This site posed a mixed chemical problem: acidic side chains lay close to exposed nonpolar ones, across a helix and the strands beside it. Covering nonpolar surface is generally favorable, but a carboxylate that loses its water needs a new polar partner. The target was a DUF6894 domain-containing protein from Mesorhizobium, and the binder was an antibody Fv with a heavy chain (HC) and a light chain (LC).

Target sequence: MALYYFDIDENGDLYPDDQGTNCEDFPQVKREAISALVDMIKESLPDGDHHRLSIKVRNDSGTIVLQVALNFDVEAEHRSARTSPDSHV

Starting design: VH: QVQLVQSGAEVKKPGASVKVSCKGSGYTSTFRKAHWVRQAPGQRLEWIGEIRLKRGTAKYNQKFKGRVTLTVDISASTAYMELSSLRSEDTAVYYCARNVFRVSKSGIVPIWGQGTLVTVSS VL: DVVMTQSPLSLPVTPGEPASISCRSSQSLVSLFGKNKLNWYLQKPGQSPQLLIYGASNRDSGVPDRFSGSGSGTDFTLKISRVEAEDVGVYYCMQYLESPLTFGQGTKVEIK

Every structure here was predicted, and every binding outcome was inferred from those predictions without any measurement. Binder residues carry HC or LC, unprefixed residues belong to the target, and numbering is sequential along each chain.

In the starting design, which served as the first lead, HC Arg32 and HC Lys33 of CDR-H1 and HC Arg52 and HC Arg55 of CDR-H2 formed a salt-bridge network with the target's Glu10, Asp13 and Glu43. CDR-H3 covered nonpolar residues including Phe6, Ile8 and Met40, while CDR-L1 lay along the helix and paired with Glu32 and Asp39.

## Variant 1: HC K33Y

With HC K33Y, in CDR-H1, predicted affinity fell. The lysine had formed a salt bridge with Glu43 on the target helix, whereas tyrosine only grazed that residue. HC Arg32 gained a hydrogen bond to Ser44, but this apparently did not replace the charge pair.

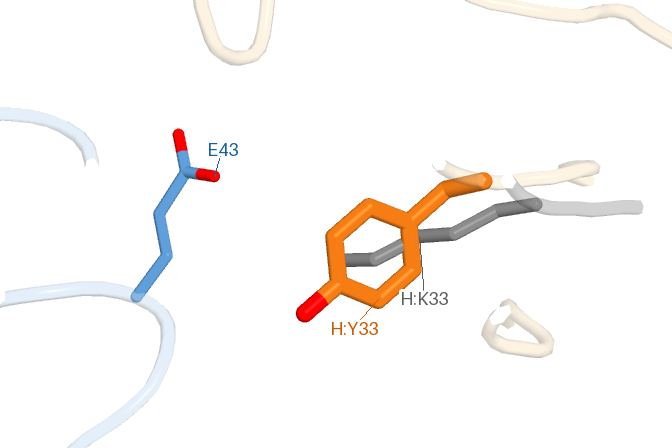
HC K33Y beside Glu43, with the old side chain in gray, the new one in orange and the target in blue. Each close-up shows one of several predicted models, with close polar atoms joined by dashes; the discussion ignores those that don't recur across predictions.

## Variant 2: HC R32Y

The neighboring change, HC R32Y, made the modelled interaction weaker. Arginine had bridged Glu10 and Glu43 while resting against Tyr15. Tyrosine kept the Tyr15 contact and hydrogen-bonded to Glu10 and Ser44, but HC Arg52 lost its salt bridge to Asp13. A neutral hydroxyl was probably a poor substitute for a cation between carboxylates.

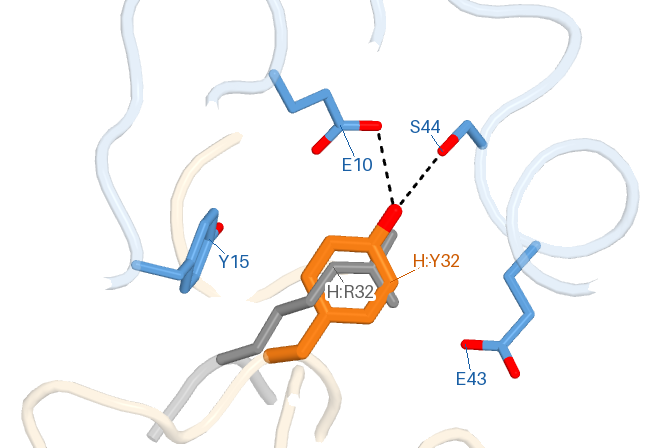
HC R32Y with the target's Glu10, Tyr15, Glu43 and Ser44.

## Variant 3: HC R55P and LC K35R

HC R55P in CDR-H2 came together with LC K35R in CDR-L1, and predicted affinity fell sharply. Proline gave up the arginine's salt bridge to Asp13 and its hydrogen bond to the Asn11 backbone. Nearby, HC Arg52 lost its pairing with Asp13, and HC Lys54 its bond to the Leu14 backbone. LC Arg35 kept the salt bridge to Glu32 and added Asp39. Disruption of CDR-H2 seemed the likelier cause, although neither change was tested alone.

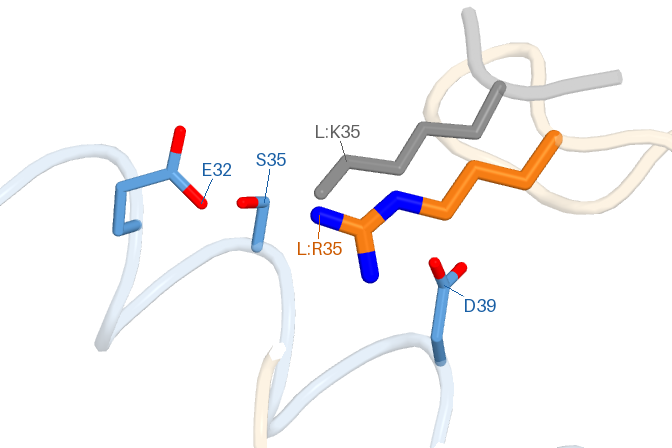
LC K35R with the target's Glu32, Ser35 and Asp39.

## Variant 4: HC R102V and LC L97F

Combining HC R102V in CDR-H3 with LC L97F in CDR-L3 gave a higher predicted affinity than the start. Valine lost the arginine's salt bridge to Asp18 but stayed against Gln19. Where leucine had only brushed Lys42, LC Phe97 made a backbone hydrogen bond to it, and HC Ser104 also settled against Thr21. The benefit could not be assigned to either change, and both were carried forward in the current lead.

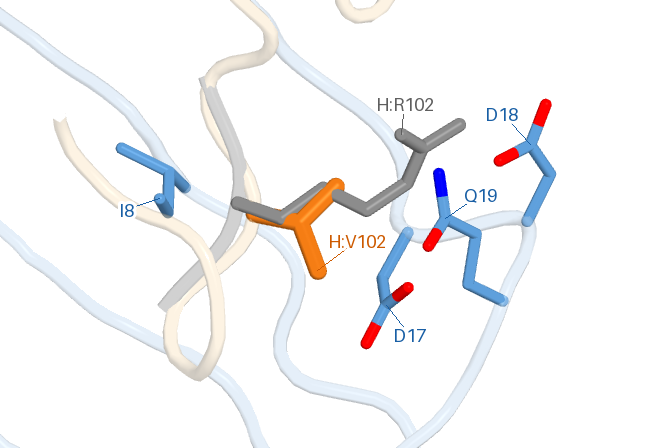
HC R102V with the target's Ile8, Asp17, Asp18 and Gln19.

## Variant 5: HC V103F

The modelled interaction got weaker with HC V103F in CDR-H3. Valine had sat among Phe6, Ile8, Glu32 and Ala36, where strand met helix. The ring reached Ala33 and Ile55 but left Ile8, and HC Phe101 lost contact with Glu10. The added bulk may have shifted the way the loop was seated.

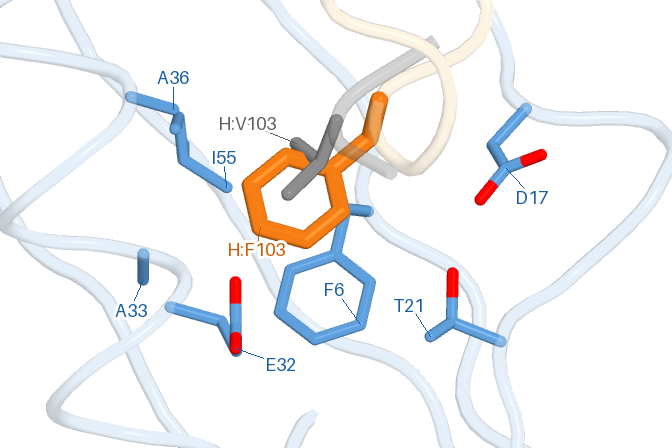
HC V103F among target residues including Phe6, Glu32, Ala33, Ala36 and Ile55.

## Variant 6: HC K54V

HC K54V, in CDR-H2, left predicted affinity far lower than in the current lead. Lysine had stretched along Asp13 and Tyr15 and hydrogen-bonded to the Leu14 backbone. Valine, short and without a side-chain donor, kept only the Asp13 contact. The salt bridge from HC Arg52 to Asp13 and some CDR-H3 packing also disappeared, suggesting that the lysine helped position its neighbors.

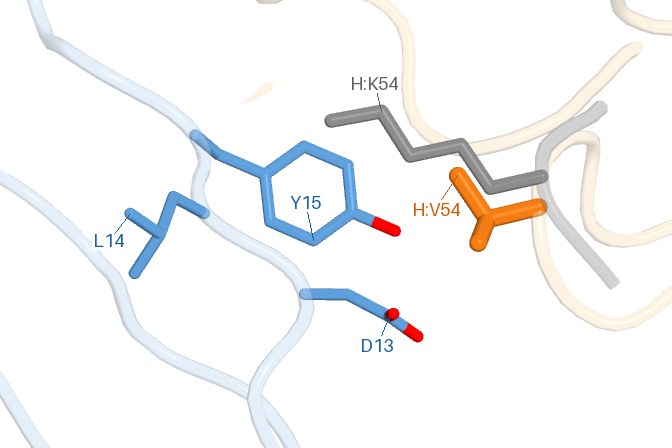
HC K54V with the target's Asp13, Leu14 and Tyr15.

## Variant 7: HC K105Q

Predicted affinity was essentially unchanged by HC K105Q in CDR-H3. The lysine's hydrogen bond to Gln19 was lost, glutamine found no lasting partner, and the loop shed contacts with Ile8, Glu10 and Thr21. These interactions apparently mattered little on balance. The change was not kept.

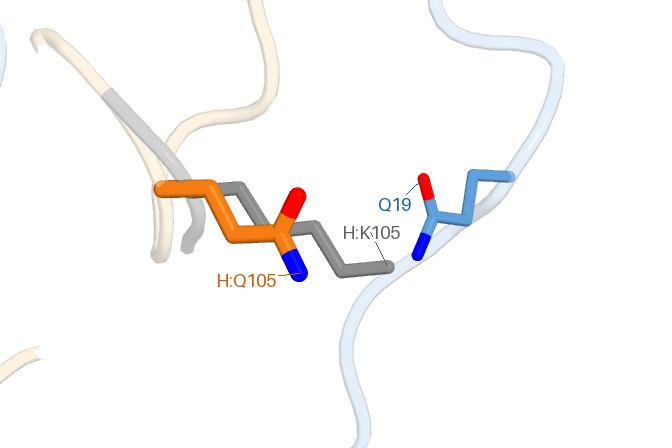
HC K105Q with the target's Gln19.

## Variant 8: HC S106I

With HC S106I, also in CDR-H3, predicted affinity rose. Serine had made no consistent contact, whereas isoleucine lay against Ala36, Asp39 and Met40 on the helix. HC Phe101 now reached Glu43, and LC Leu32 reached Val38. Covering more of the helix with nonpolar side chains probably outweighed the losses, which included a hydrogen bond from HC Lys59 to the Glu43 backbone. This variant became the current lead.

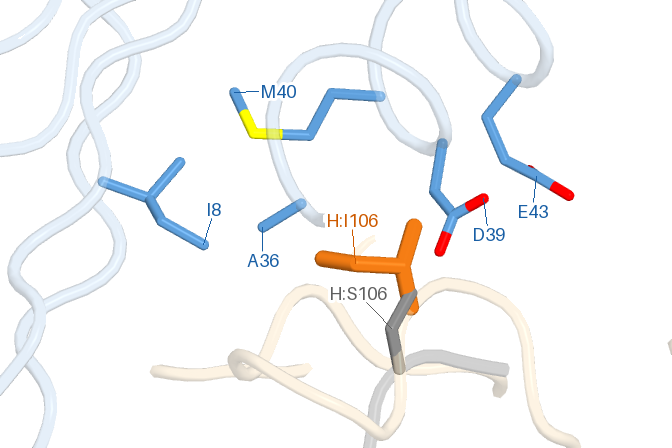
HC S106I with the target's Ile8, Ala36, Asp39, Met40 and Glu43.

## Variant 9: HC T30E and HC V103I

Pairing HC T30E in CDR-H1 with HC V103I in CDR-H3 lowered predicted affinity. Threonine had skimmed Tyr15 and Pro16, and glutamate skimmed only Tyr15. Isoleucine kept the valine's contacts with Phe6 and Glu32 and added Ala36. Negative charge near an acidic surface or extra bulk in CDR-H3 could have been responsible, but the contacts did not settle which.

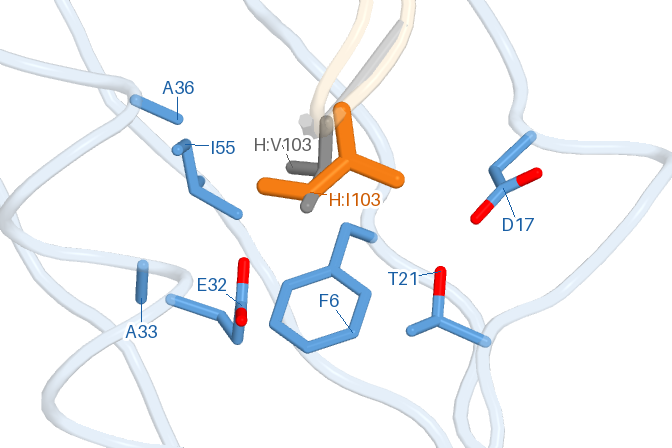
HC V103I among target residues including Phe6, Glu32 and Ala36.

## Variant 10: HC S29E and HC K33Y

When CDR-H1 received both HC S29E and HC K33Y, the modelled interaction got weaker. Serine's packing against Pro16 gave way to glancing contacts between glutamate and Leu14 and Tyr15. Tyrosine again removed the salt bridge to Glu43. Since HC K33Y had been unfavorable alone, this result said little about the glutamate.

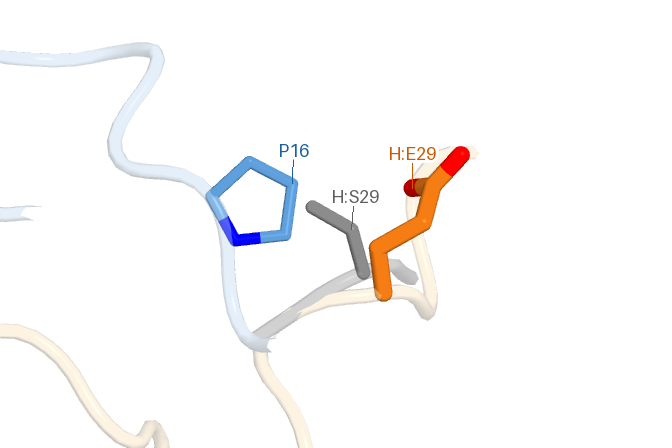
HC S29E with the target's Pro16.

## Variant 11: HC K54G

Predicted affinity fell steeply with HC K54G. Glycine retained none of the lysine's contacts along the strand from Asp13 to Tyr15. HC Arg52 again lost its salt bridge to Asp13, and HC Arg55 lost its bond to the Asn11 backbone. Together with the valine result, this suggested that CDR-H2 depended on a long, hydrogen-bonding side chain here.

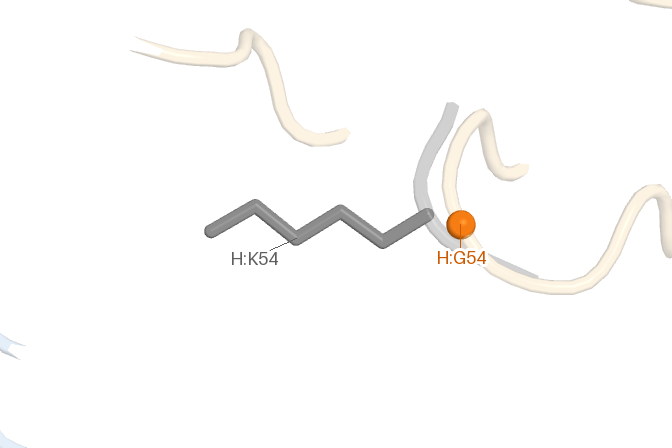
HC K54G, with the old binder laid onto the new pose and no target residue near enough to be drawn.

## Variant 12: HC V103Y

HC V103Y gave a lower predicted affinity than the current lead. Tyrosine retained Phe6 and Glu32, reached Thr21 and Ala36, and hydrogen-bonded to Glu32, but HC Ile106 lost its contact with Ala36. As with phenylalanine, a larger residue seemed to gain contacts at a neighbor's expense.

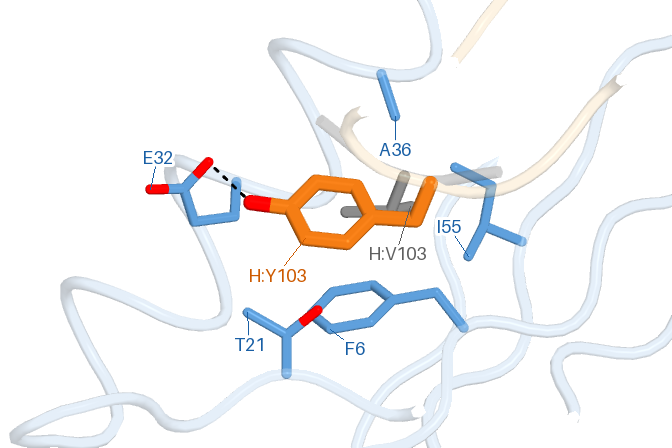
HC V103Y with the target's Phe6, Thr21, Glu32, Ala36 and Ile55.

## Variant 13: HC S29V

In CDR-H1, HC S29V weakened the modelled interaction. Valine rested on Pro16 just as serine had, so the local contacts offered no explanation. Farther away, HC Phe101, HC Ile106 and LC Leu32 lost contacts with the helix, which may have reflected a small shift of the whole binder.

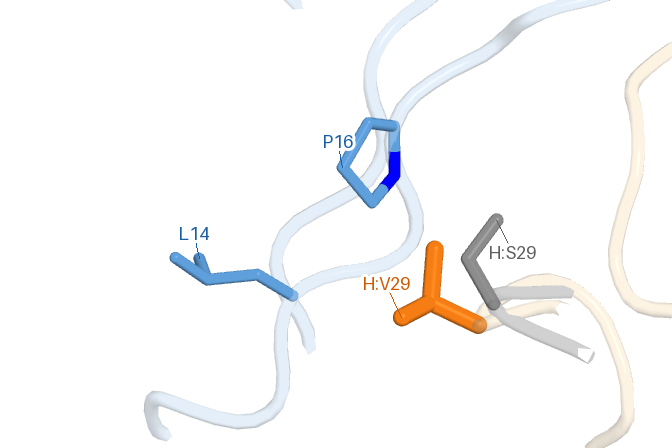
HC S29V with the target's Leu14 and Pro16.

## Variant 14: HC Y27L

Predicted affinity was lower after HC Y27L, another CDR-H1 change. Tyrosine had no persistent target contact in the current lead, and leucine only grazed Asp18. At Glu43, packing by HC Phe101 was lost and a hydrogen bond from HC Asn99 appeared. These exchanges did not clearly explain the result, though the ring may have supported the shape of its own loop.

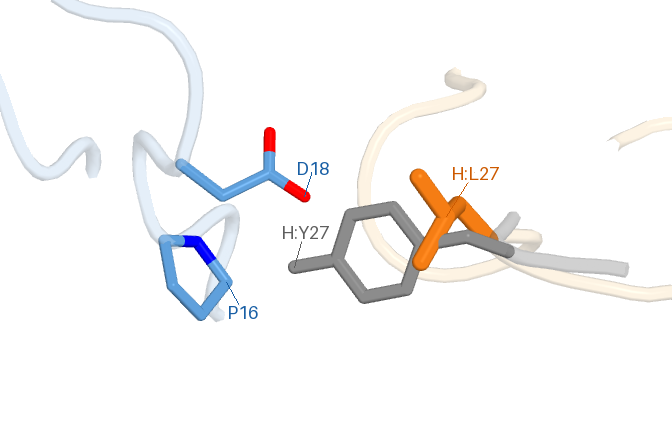
HC Y27L with the target's Pro16 and Asp18.

## Variant 15: LC F97Q

With LC F97Q, in CDR-L3, the modelled interaction got weaker. Phenylalanine had both leaned against Lys42 and made a backbone hydrogen bond to it, while glutamine hardly reached it. A ring lying along the lysine's hydrocarbon stem plausibly held the backbone in place for that bond.

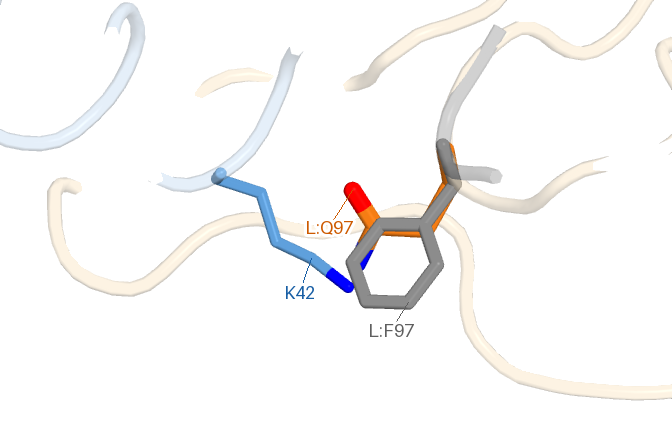
LC F97Q with the target's Lys42.

## Variant 16: HC F101A

HC F101A, in CDR-H3, made the modelled interaction stronger. Phenylalanine had touched Ile8, Glu10, Tyr15, Met40 and Glu43, and alanine kept only Tyr15. However, HC Arg32 now lay against Met40, HC Val103 regained Ala36, and HC Lys59 recovered its bond to the Glu43 backbone. The ring may have crowded its neighbors or kept water from the glutamates, since a contact need not be favorable. The change joined the current lead.

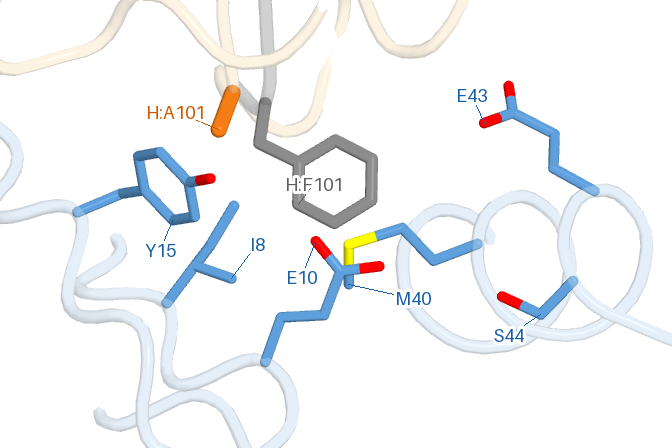
HC F101A with the target's Ile8, Glu10, Tyr15, Met40, Glu43 and Ser44.

## Variant 17: HC T30N

After HC T30N in CDR-H1, predicted affinity stayed about level. Threonine had only brushed Tyr15 and Pro16, whereas asparagine hydrogen-bonded to Asp18 and the Pro16 backbone. On this target loop, the new bonds perhaps merely replaced bonds to water. The current lead kept its threonine.

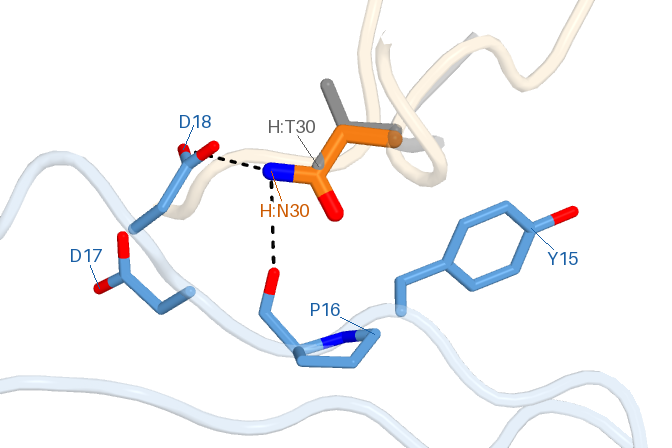
HC T30N with the target's Tyr15, Pro16, Asp17 and Asp18.

## Variant 18: HC K54R

HC K54R made no appreciable difference to predicted affinity. Arginine reproduced the lysine's contacts with Asp13 and Tyr15 and its hydrogen bond to the Leu14 backbone. Unlike valine and glycine, it preserved length, positive charge and a donor group, which probably explained why it was tolerated. Lysine was retained.

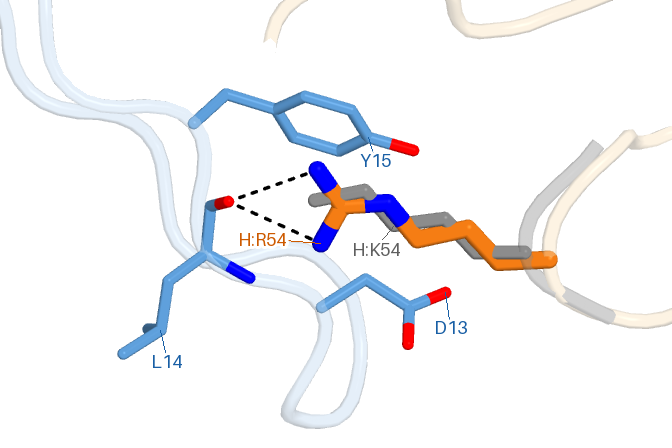
HC K54R with the target's Asp13, Leu14 and Tyr15.

## What the predictions favored

The best design was variant 16, which carried HC F101A, HC R102V, HC S106I and LC L97F. Its predicted affinity was far higher than that of the start, and its interface was modelled with confidence.

Final design: VH: QVQLVQSGAEVKKPGASVKVSCKGSGYTSTFRKAHWVRQAPGQRLEWIGEIRLKRGTAKYNQKFKGRVTLTVDISASTAYMELSSLRSEDTAVYYCARNVAVVSKIGIVPIWGQGTLVTVSS VL: DVVMTQSPLSLPVTPGEPASISCRSSQSLVSLFGKNKLNWYLQKPGQSPQLLIYGASNRDSGVPDRFSGSGSGTDFTLKISRVEAEDVGVYYCMQYFESPLTFGQGTKVEIK

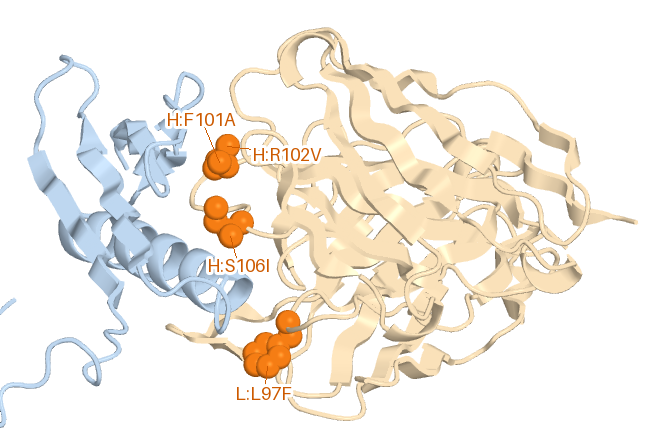
The whole final complex, with the target in pale blue, the binder in pale orange and the side chains that differ from the start as orange spheres.

The predictions favored cations facing the acidic residues. HC Arg32 and HC Lys33 served Glu10 and Glu43, and tyrosine could replace neither. HC position 54 called for a long basic residue, lysine or arginine, along the strand from Asp13 to Tyr15, flanked by HC Arg52 and HC Arg55. Every large fall in predicted affinity involved a change in this loop. On the helix, LC Lys35 and LC Lys37 remained paired with Glu32 and Asp39, although neither was tested alone.

For nonpolar residues, the predictions favored a particular size at each position: alanine at HC 101, valine at HC 103 against Phe6 and Ala36, and isoleucine at HC 106 against the helix. Beside Lys42, phenylalanine was preferred to glutamine at LC 97. The models argued against aromatic bulk at HC 101 or 103, short side chains at HC 54, and the replacements tried for HC Tyr27 and HC Ser29. Overall, they favored a binder that kept its basic CDR-H1 and CDR-H2 network intact and covered the helix with a compact, aliphatic CDR-H3 surface.